Side-chain changes in a minibinder against a DUF2164 domain-containing protein

The target is a DUF2164 domain-containing protein from Alphaproteobacteria: MKKLALTPERRQSLVDELRRMSARDFDMPLSEFQAGEVVDRMTALIGPAIYNEAVQDVRLHLQRRLDDLDGEVFIDET

The starting design is a minibinder of 70 residues: MSPAEFQYKFTVMLYELLEKITKALLEQAEDDFRADPGNEDIALEIIITQRALKRVRSMKSAVKEAWANS

Computed backbone of the complex, before any changes:
């Protein structure tokens, strides 16, 4: 089973971005630790929910494609 | 700011962060695929992650449309 994990470099970029957004939009300066906790928690708790819905979408799509293959292969005889 | 405006702005920020997380995961999968081209498991991961990103973007747009119509 896949675990969602950001590389350290990409995690740091998101931490920095969250610190900018929080300070700018909410006048709520977060420490590096606080922003890191939010990024980590969102990745661990919210990301899998959206990712699993996307897995279900792909499964349904693949099932439709399989039904097409299990149906008829049409060769125009005219 | 009003409680409604705070809820809206905070919700948009959360979806923007989730979008950025999902895009970063997609970029990681794309890097992995470039290092191992033809790996069908990685190709599937990219497809799934692209769908996840589309869902996040749709959710963010829905929040913005709901606010604009309020």
């Amino acid at each position: 089973m896949k675990k969602l994990a950001l590389t350290p470099e990409r995690r740091q970029s998101l931490v920095d971005e969250l610190r900018r957004m929080s300070a700018r939009d909410f006048d709520m300066p977060l420490s590096e630790f606080q922003a890191g906790e939010v990024v980590d928690r969102m990745t661990a708790l919210i990301g899998p929910a959206i990712y699993n819905e996307a897995v279900q979408d792909v499964r349904l799509h693949l099932q439709r494609r399989l039904d097409d293959l299990d149906g008829e292969v049409f060769i125009d005889e005219t | 700011m009003s409680p409604a405006e705070f809820q809206y702005k905070f919700t948009v920020m959360l979806y923007e962060l989730l979008e950025k997380i999902t895009k970063a995961l997609l970029e990681q999968a794309e890097d992995d695929f470039r290092a191992d081209p033809g790996n069908e498991d990685i190709a599937l991961e990219i497809i799934i992650t692209q769908r996840a990103l589309k869902r996040v973007r749709s959710m963010k747009s829905a929040v913005k449309e709901a606010w604009a119509n309020s």

The site is mostly helical. The binder's first helix lies along the target's nonpolar Phe26, Met21, Leu18, Met42 and Leu14, reaching target Arg10 and the loop from Leu4 to Thr7. Its second helix meets the target between Ile50 and Val58, where nonpolar side chains sit beside acidic Glu53 and Asp57. Every structure and effect on binding here comes from computation, not experiment. Each round mutates the reference, the best binder so far, and is compared with it.

Round 1 puts valine in place of Met13, tyrosine in place of Ile48 and isoleucine in place of Ala52. Predicted affinity worsens. Position 13 trades target Leu18 and Met21 for Asp25, and position 48 trades target Tyr51, Val55 and Val58 for Glu53. Lost nonpolar packing may outweigh Ile52's new contacts with target Ala49, Ile50 and Glu53, but no single mutation can be blamed.

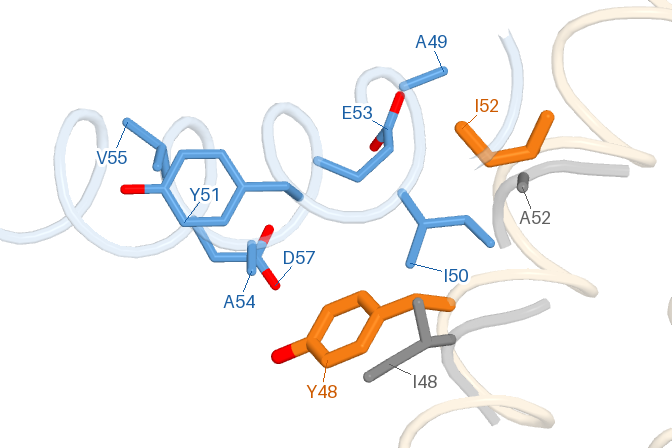
Tyrosine in place of Ile48 and isoleucine in place of Ala52, with old side chains gray, new ones orange, and target residues including Ile50, Glu53 and Ala54 blue. Here and below, any dashes link polar atoms that lie close in one sampled model; a bond that most other predictions lack is treated as absent in the text.

In round 2, with valine in place of Ile48, binding is predicted to be maintained. Valine is a carbon smaller but similarly branched, and still rests against target Tyr51, Ala54, Val55 and Val58. A tie does not displace the reference, so Ile48 stays.

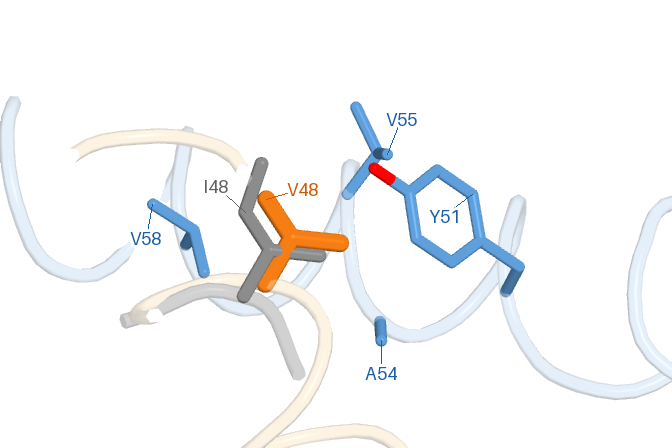
Valine in place of Ile48, beside target Tyr51, Ala54, Val55 and Val58.

In round 3, phenylalanine in place of Ile48 reduces predicted affinity. Of isoleucine's partners, the ring keeps only target Ala54, and binder Glu45, Arg51 and Met59 also lose contacts. Taken with tyrosine and valine, this suggests that a compact aliphatic side chain fits here better than an aromatic one.

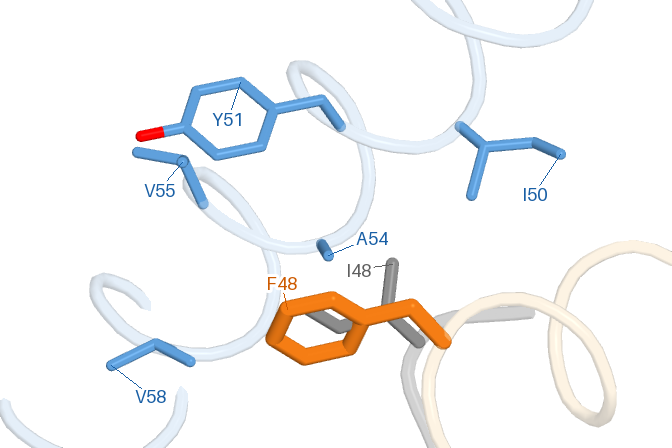
Phenylalanine in place of Ile48, with target Tyr51, Ala54, Val55 and Val58.

In the round 4 models, the variant with phenylalanine in place of Leu14 binds about as favorably as the reference. Leucine, on the first helix, only grazes target Met42, whereas the ring lies against Met42 and Ile46. Binder Met13 meanwhile loses target Leu18, which may offset the added packing.

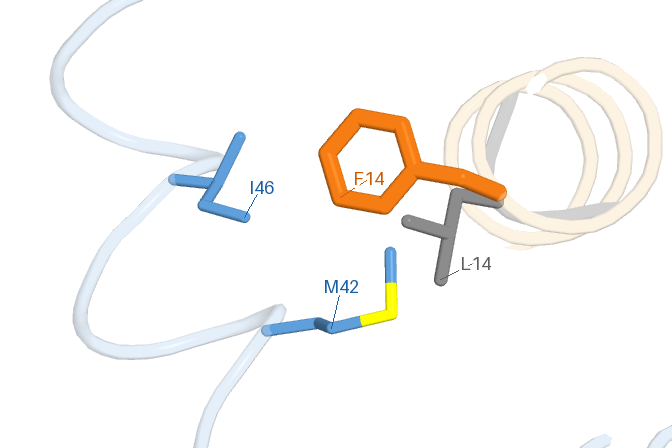
Phenylalanine in place of Leu14, near target Met42 and Ile46.

When round 5 introduces glutamine in place of Glu27, the modelled complex is about as tight as before. The neutral amide gives up a salt bridge to target Arg10. That bridge seems dispensable, perhaps because binder Asp31 pairs with the same arginine.

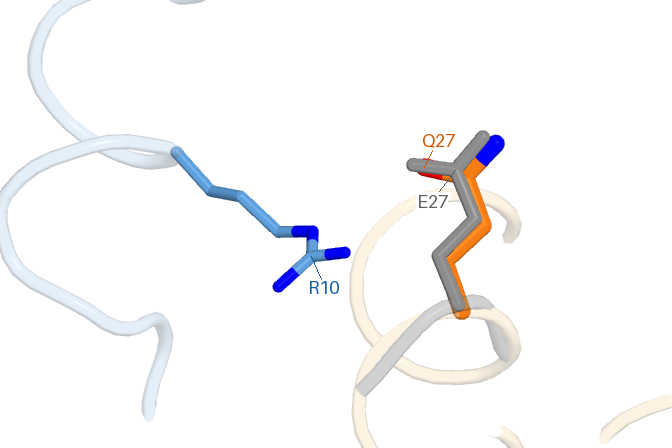
Glutamine in place of Glu27, near target Arg10.

As for valine in place of Lys9, in round 6, predicted binding is essentially unaffected. Either residue touches target Phe26, so the contact apparently needs no charge. Binder Met13 slips away from target Leu18 and Met21 without evident cost.

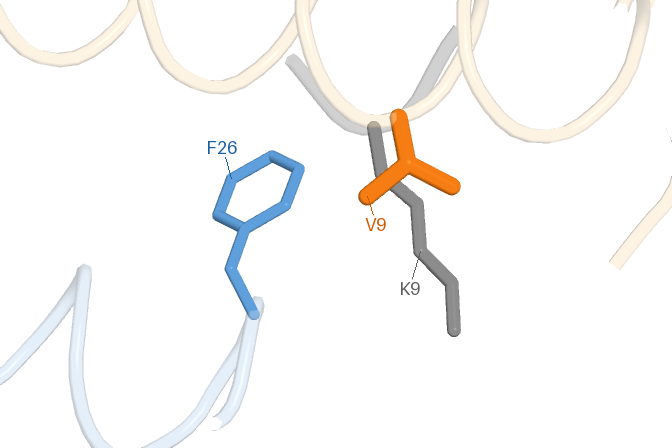
Valine in place of Lys9, beside target Phe26.

Round 7 puts methionine in place of Leu44. Computed affinity is maintained. At this edge of the second helix, leucine only brushes target Val58, and the longer methionine does no more than brush Val58 and Leu62.

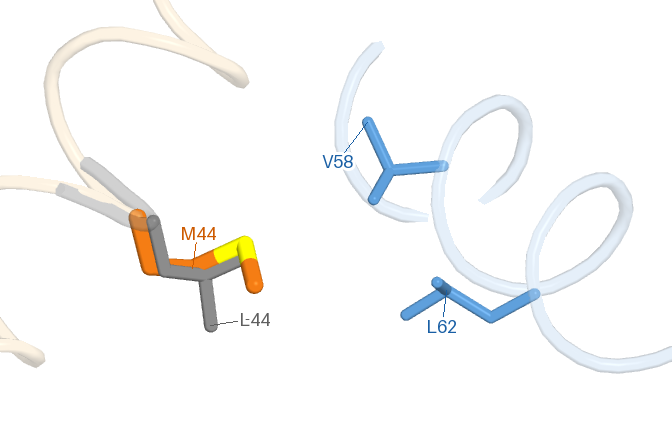
Methionine in place of Leu44, near target Val58 and Leu62.

In round 8, with methionine in place of Ala52, binding is predicted to be enhanced. Alanine's methyl group scarcely reaches target Ile50, Tyr51 and Ala54. Methionine settles against these and target Leu4, while binder Val56 gains target Ile50. The flexible nonpolar chain plausibly fills space that alanine leaves open. This variant becomes the reference.

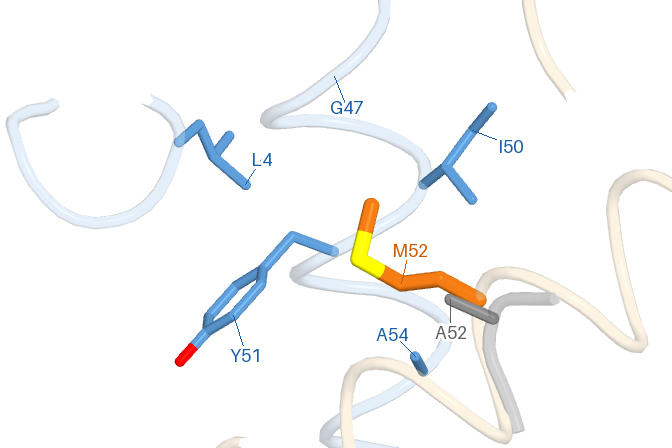
Methionine in place of Ala52, among target Leu4, Ile50, Tyr51 and Ala54.

In round 9, serine in place of Ala24 is neutral for predicted affinity. Alanine sits against target Arg10, while serine skims target Leu6, Arg10 and Leu14. Either small side chain seems acceptable at this point on the first helix.

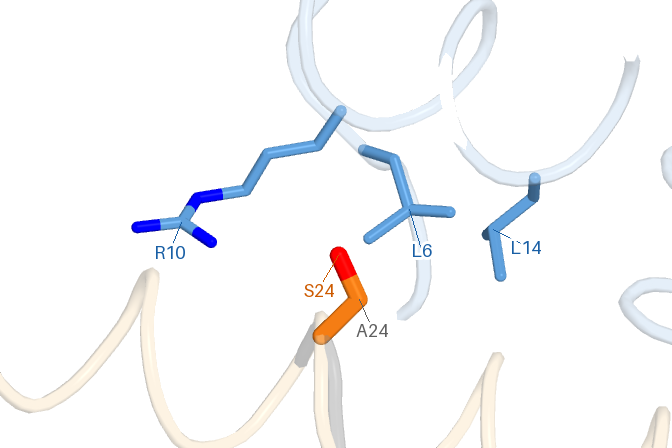
Serine in place of Ala24, near target Leu6, Arg10 and Leu14.

Round 10 combines serine in place of Phe10, isoleucine in place of Leu14 and leucine in place of Met52. As modelled, the variant binds far less favorably than the reference. In the reference, Phe10 meets target Phe26, Leu14 meets target Met42, and Met52 occupies the patch around target Tyr51. The variant cannot be placed reliably on the target, so there are no new contacts to explain the loss.

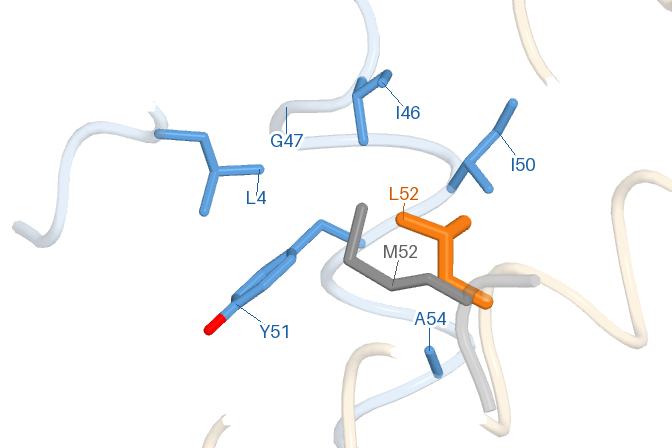
Leucine in place of Met52, with target Leu4, Ile50, Tyr51 and Ala54.

When round 11 introduces leucine in place of Phe10, the predicted strength of the complex is little different. Both side chains lean on target Phe26, so a nonpolar group without a ring appears sufficient. The small, polar serine of round 10 may fall short here, though it is not tested alone.

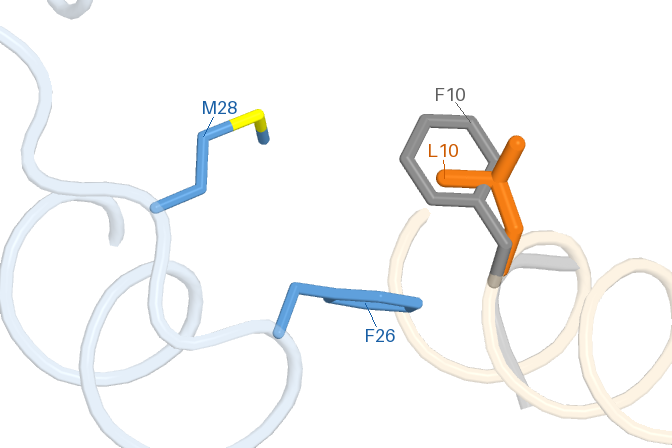
Leucine in place of Phe10, near target Phe26 and Met28.

As for isoleucine in place of Gln28, in round 12, predicted binding suffers. Isoleucine preserves the packing against target Leu6, Thr7 and Arg10, but cannot make glutamine's hydrogen bonds to the backbone of target Ala5 and Thr7. Loops often leave backbone groups free for a polar partner, and losing that partner is the likely cost.

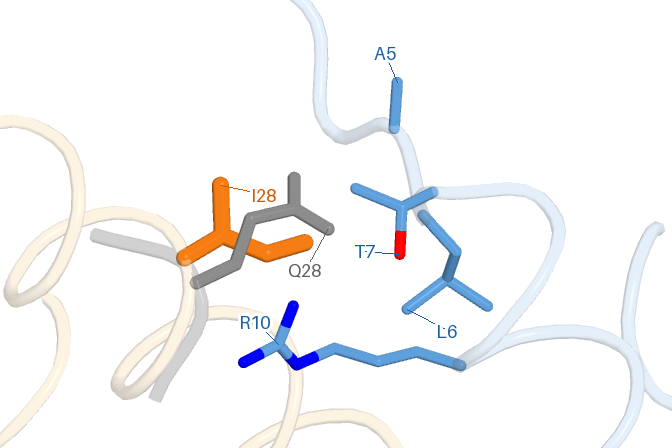
Isoleucine in place of Gln28, beside target Ala5, Leu6, Thr7 and Arg10.

Round 13 puts isoleucine in place of both Leu14 and Leu17, and glycine in place of Leu25. Predicted affinity worsens greatly. Both isoleucines still touch target Met42, and Ile17 retains target Leu18. Glycine, however, gives up leucine's hold on target Leu4 and nearly all of it on Leu6. It also tends to destabilize helices, making it a plausible but unproven cause.

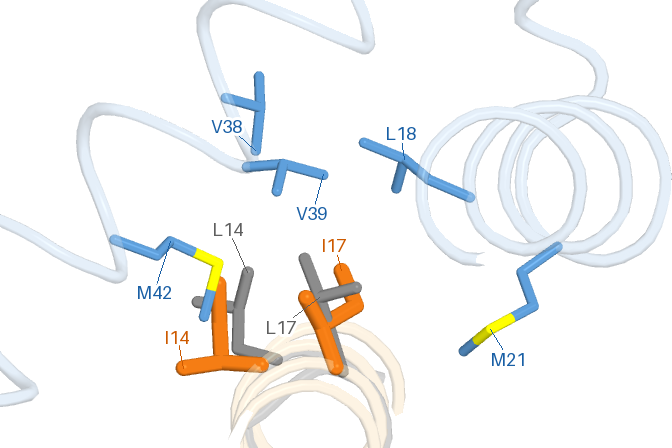
Isoleucine in place of Leu17 and Leu14, near target Leu18, Met21 and Met42.

In round 14, with arginine in place of Lys9, binding is expected to be maintained. One long, positively charged side chain replaces another against target Phe26. Like the valine result, this suggests a tolerant position.

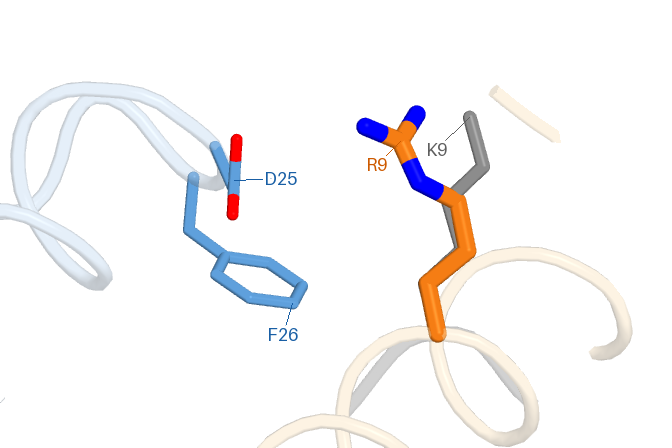
Arginine in place of Lys9, near target Asp25 and Phe26.

In round 15, phenylalanine in place of Arg51 enhances predicted affinity. Arginine lies against target Ala54 and Asp57 without forming a salt bridge. The ring keeps those neighbours and adds target Val58 and His61, probably burying more of this helical face, although binder Leu25 loses target Leu4. Phe51 joins Met52 in the reference.

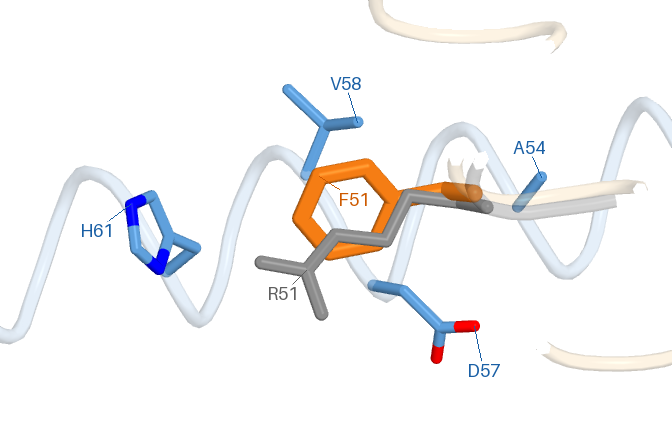
Phenylalanine in place of Arg51, beside target Ala54, Asp57, Val58 and His61.

In the round 16 models, the variant with alanine in place of Leu14 binds about as favorably as the reference. Each makes only glancing contact with target Met42. Since phenylalanine is also neutral here, size seems to matter little.

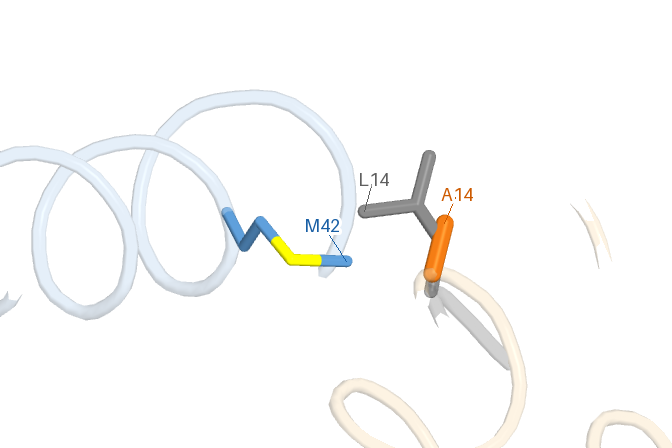
Alanine in place of Leu14, near target Met42.

When round 17 introduces methionine in place of Leu18, serine in place of Ala24 and alanine in place of Met52, the complex is predicted to be about as tight. Position 18 keeps target Ile46 and Ile50 but loses Met42, and positions 24 and 52 retain only faint contacts. Given round 8, removing Met52 might be expected to hurt. New packing of binder Ile21 against target Met42, Thr43 and Ile46 may compensate. The reference is unchanged.

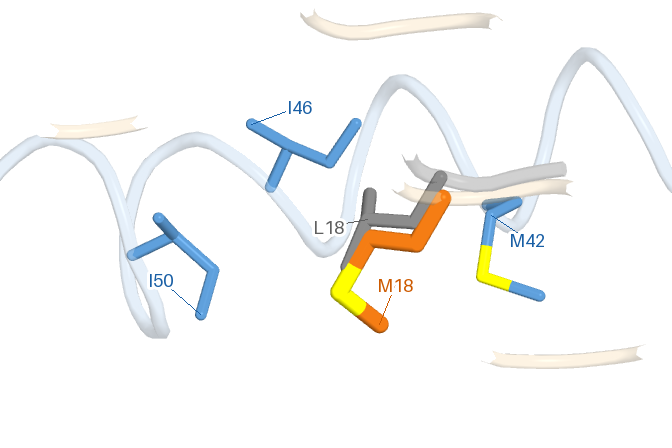
Methionine in place of Leu18, with target Met42, Ile46 and Ile50.

As for isoleucine in place of Leu25, in round 18, computed binding is essentially unaffected. Isoleucine keeps target Leu6, and both it and binder Met52 pick up target Leu4. Against this, the salt bridges from binder Glu27 to target Arg10 and from binder Glu45 to target Lys2 disappear. Leu25 stays.

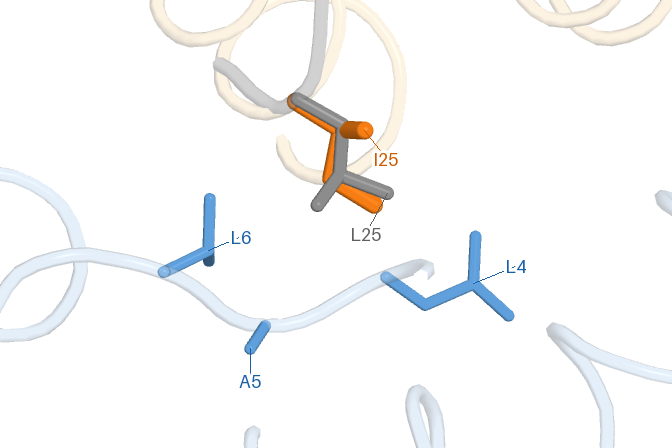
Isoleucine in place of Leu25, beside target Leu4, Ala5 and Leu6.

Round 19 puts phenylalanine in place of Met13, lysine in place of Leu26 and leucine in place of Ile47. Predicted affinity improves. Phe13 keeps methionine's contacts with target Leu18, Met21 and Phe26 and adds Ser22. Position 26 has no lasting target contact before or after, and position 47 stays on target Val58. Fuller packing by the ring is a reasonable explanation, but its effect is not isolated. All three mutations are carried forward.

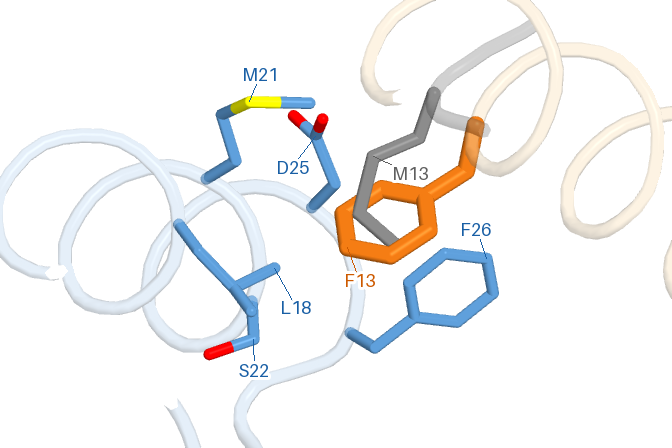
Phenylalanine in place of Met13, among target Leu18, Met21, Ser22 and Phe26.

The best design overall carries Phe13, Lys26, Leu47, Phe51 and Met52, and is predicted, with a confidently modelled interface, to bind far better than the start: MSPAEFQYKFTVFLYELLEKITKALKEQAEDDFRADPGNEDIALEILITQFMLKRVRSMKSAVKEAWANS

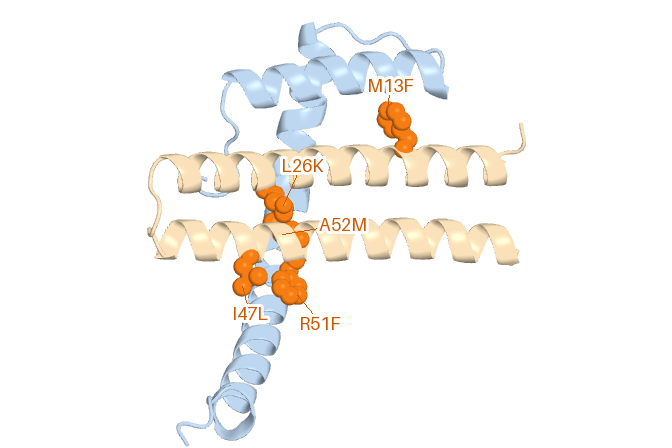
The whole final complex, with the target pale blue, the binder pale orange and the side chains that differ from the start as orange spheres.

The predictions favor a largely nonpolar binder face with a polar anchor. On the second helix, they favor an aromatic ring at position 51, reaching target Val58 and His61, and compact isoleucine or valine at 48. Methionine at 52, against target Ile50 and Tyr51, helps as a single change, though one combination does as well without it. On the first helix, they favor glutamine at 28 to hydrogen-bond with the target's loop backbone, and are consistent with sizeable nonpolar residues at 10, 13, 17 and 25, including phenylalanine at 13.

Binder positions 9, 14, 24, 27 and 44 tolerate the single mutations tried. The predictions argue against an aromatic ring at 48 and against losing the hydrogen bonds at 28. Serine at 10 and glycine at 25 also deserve caution, although the evidence against them comes only from combined mutations.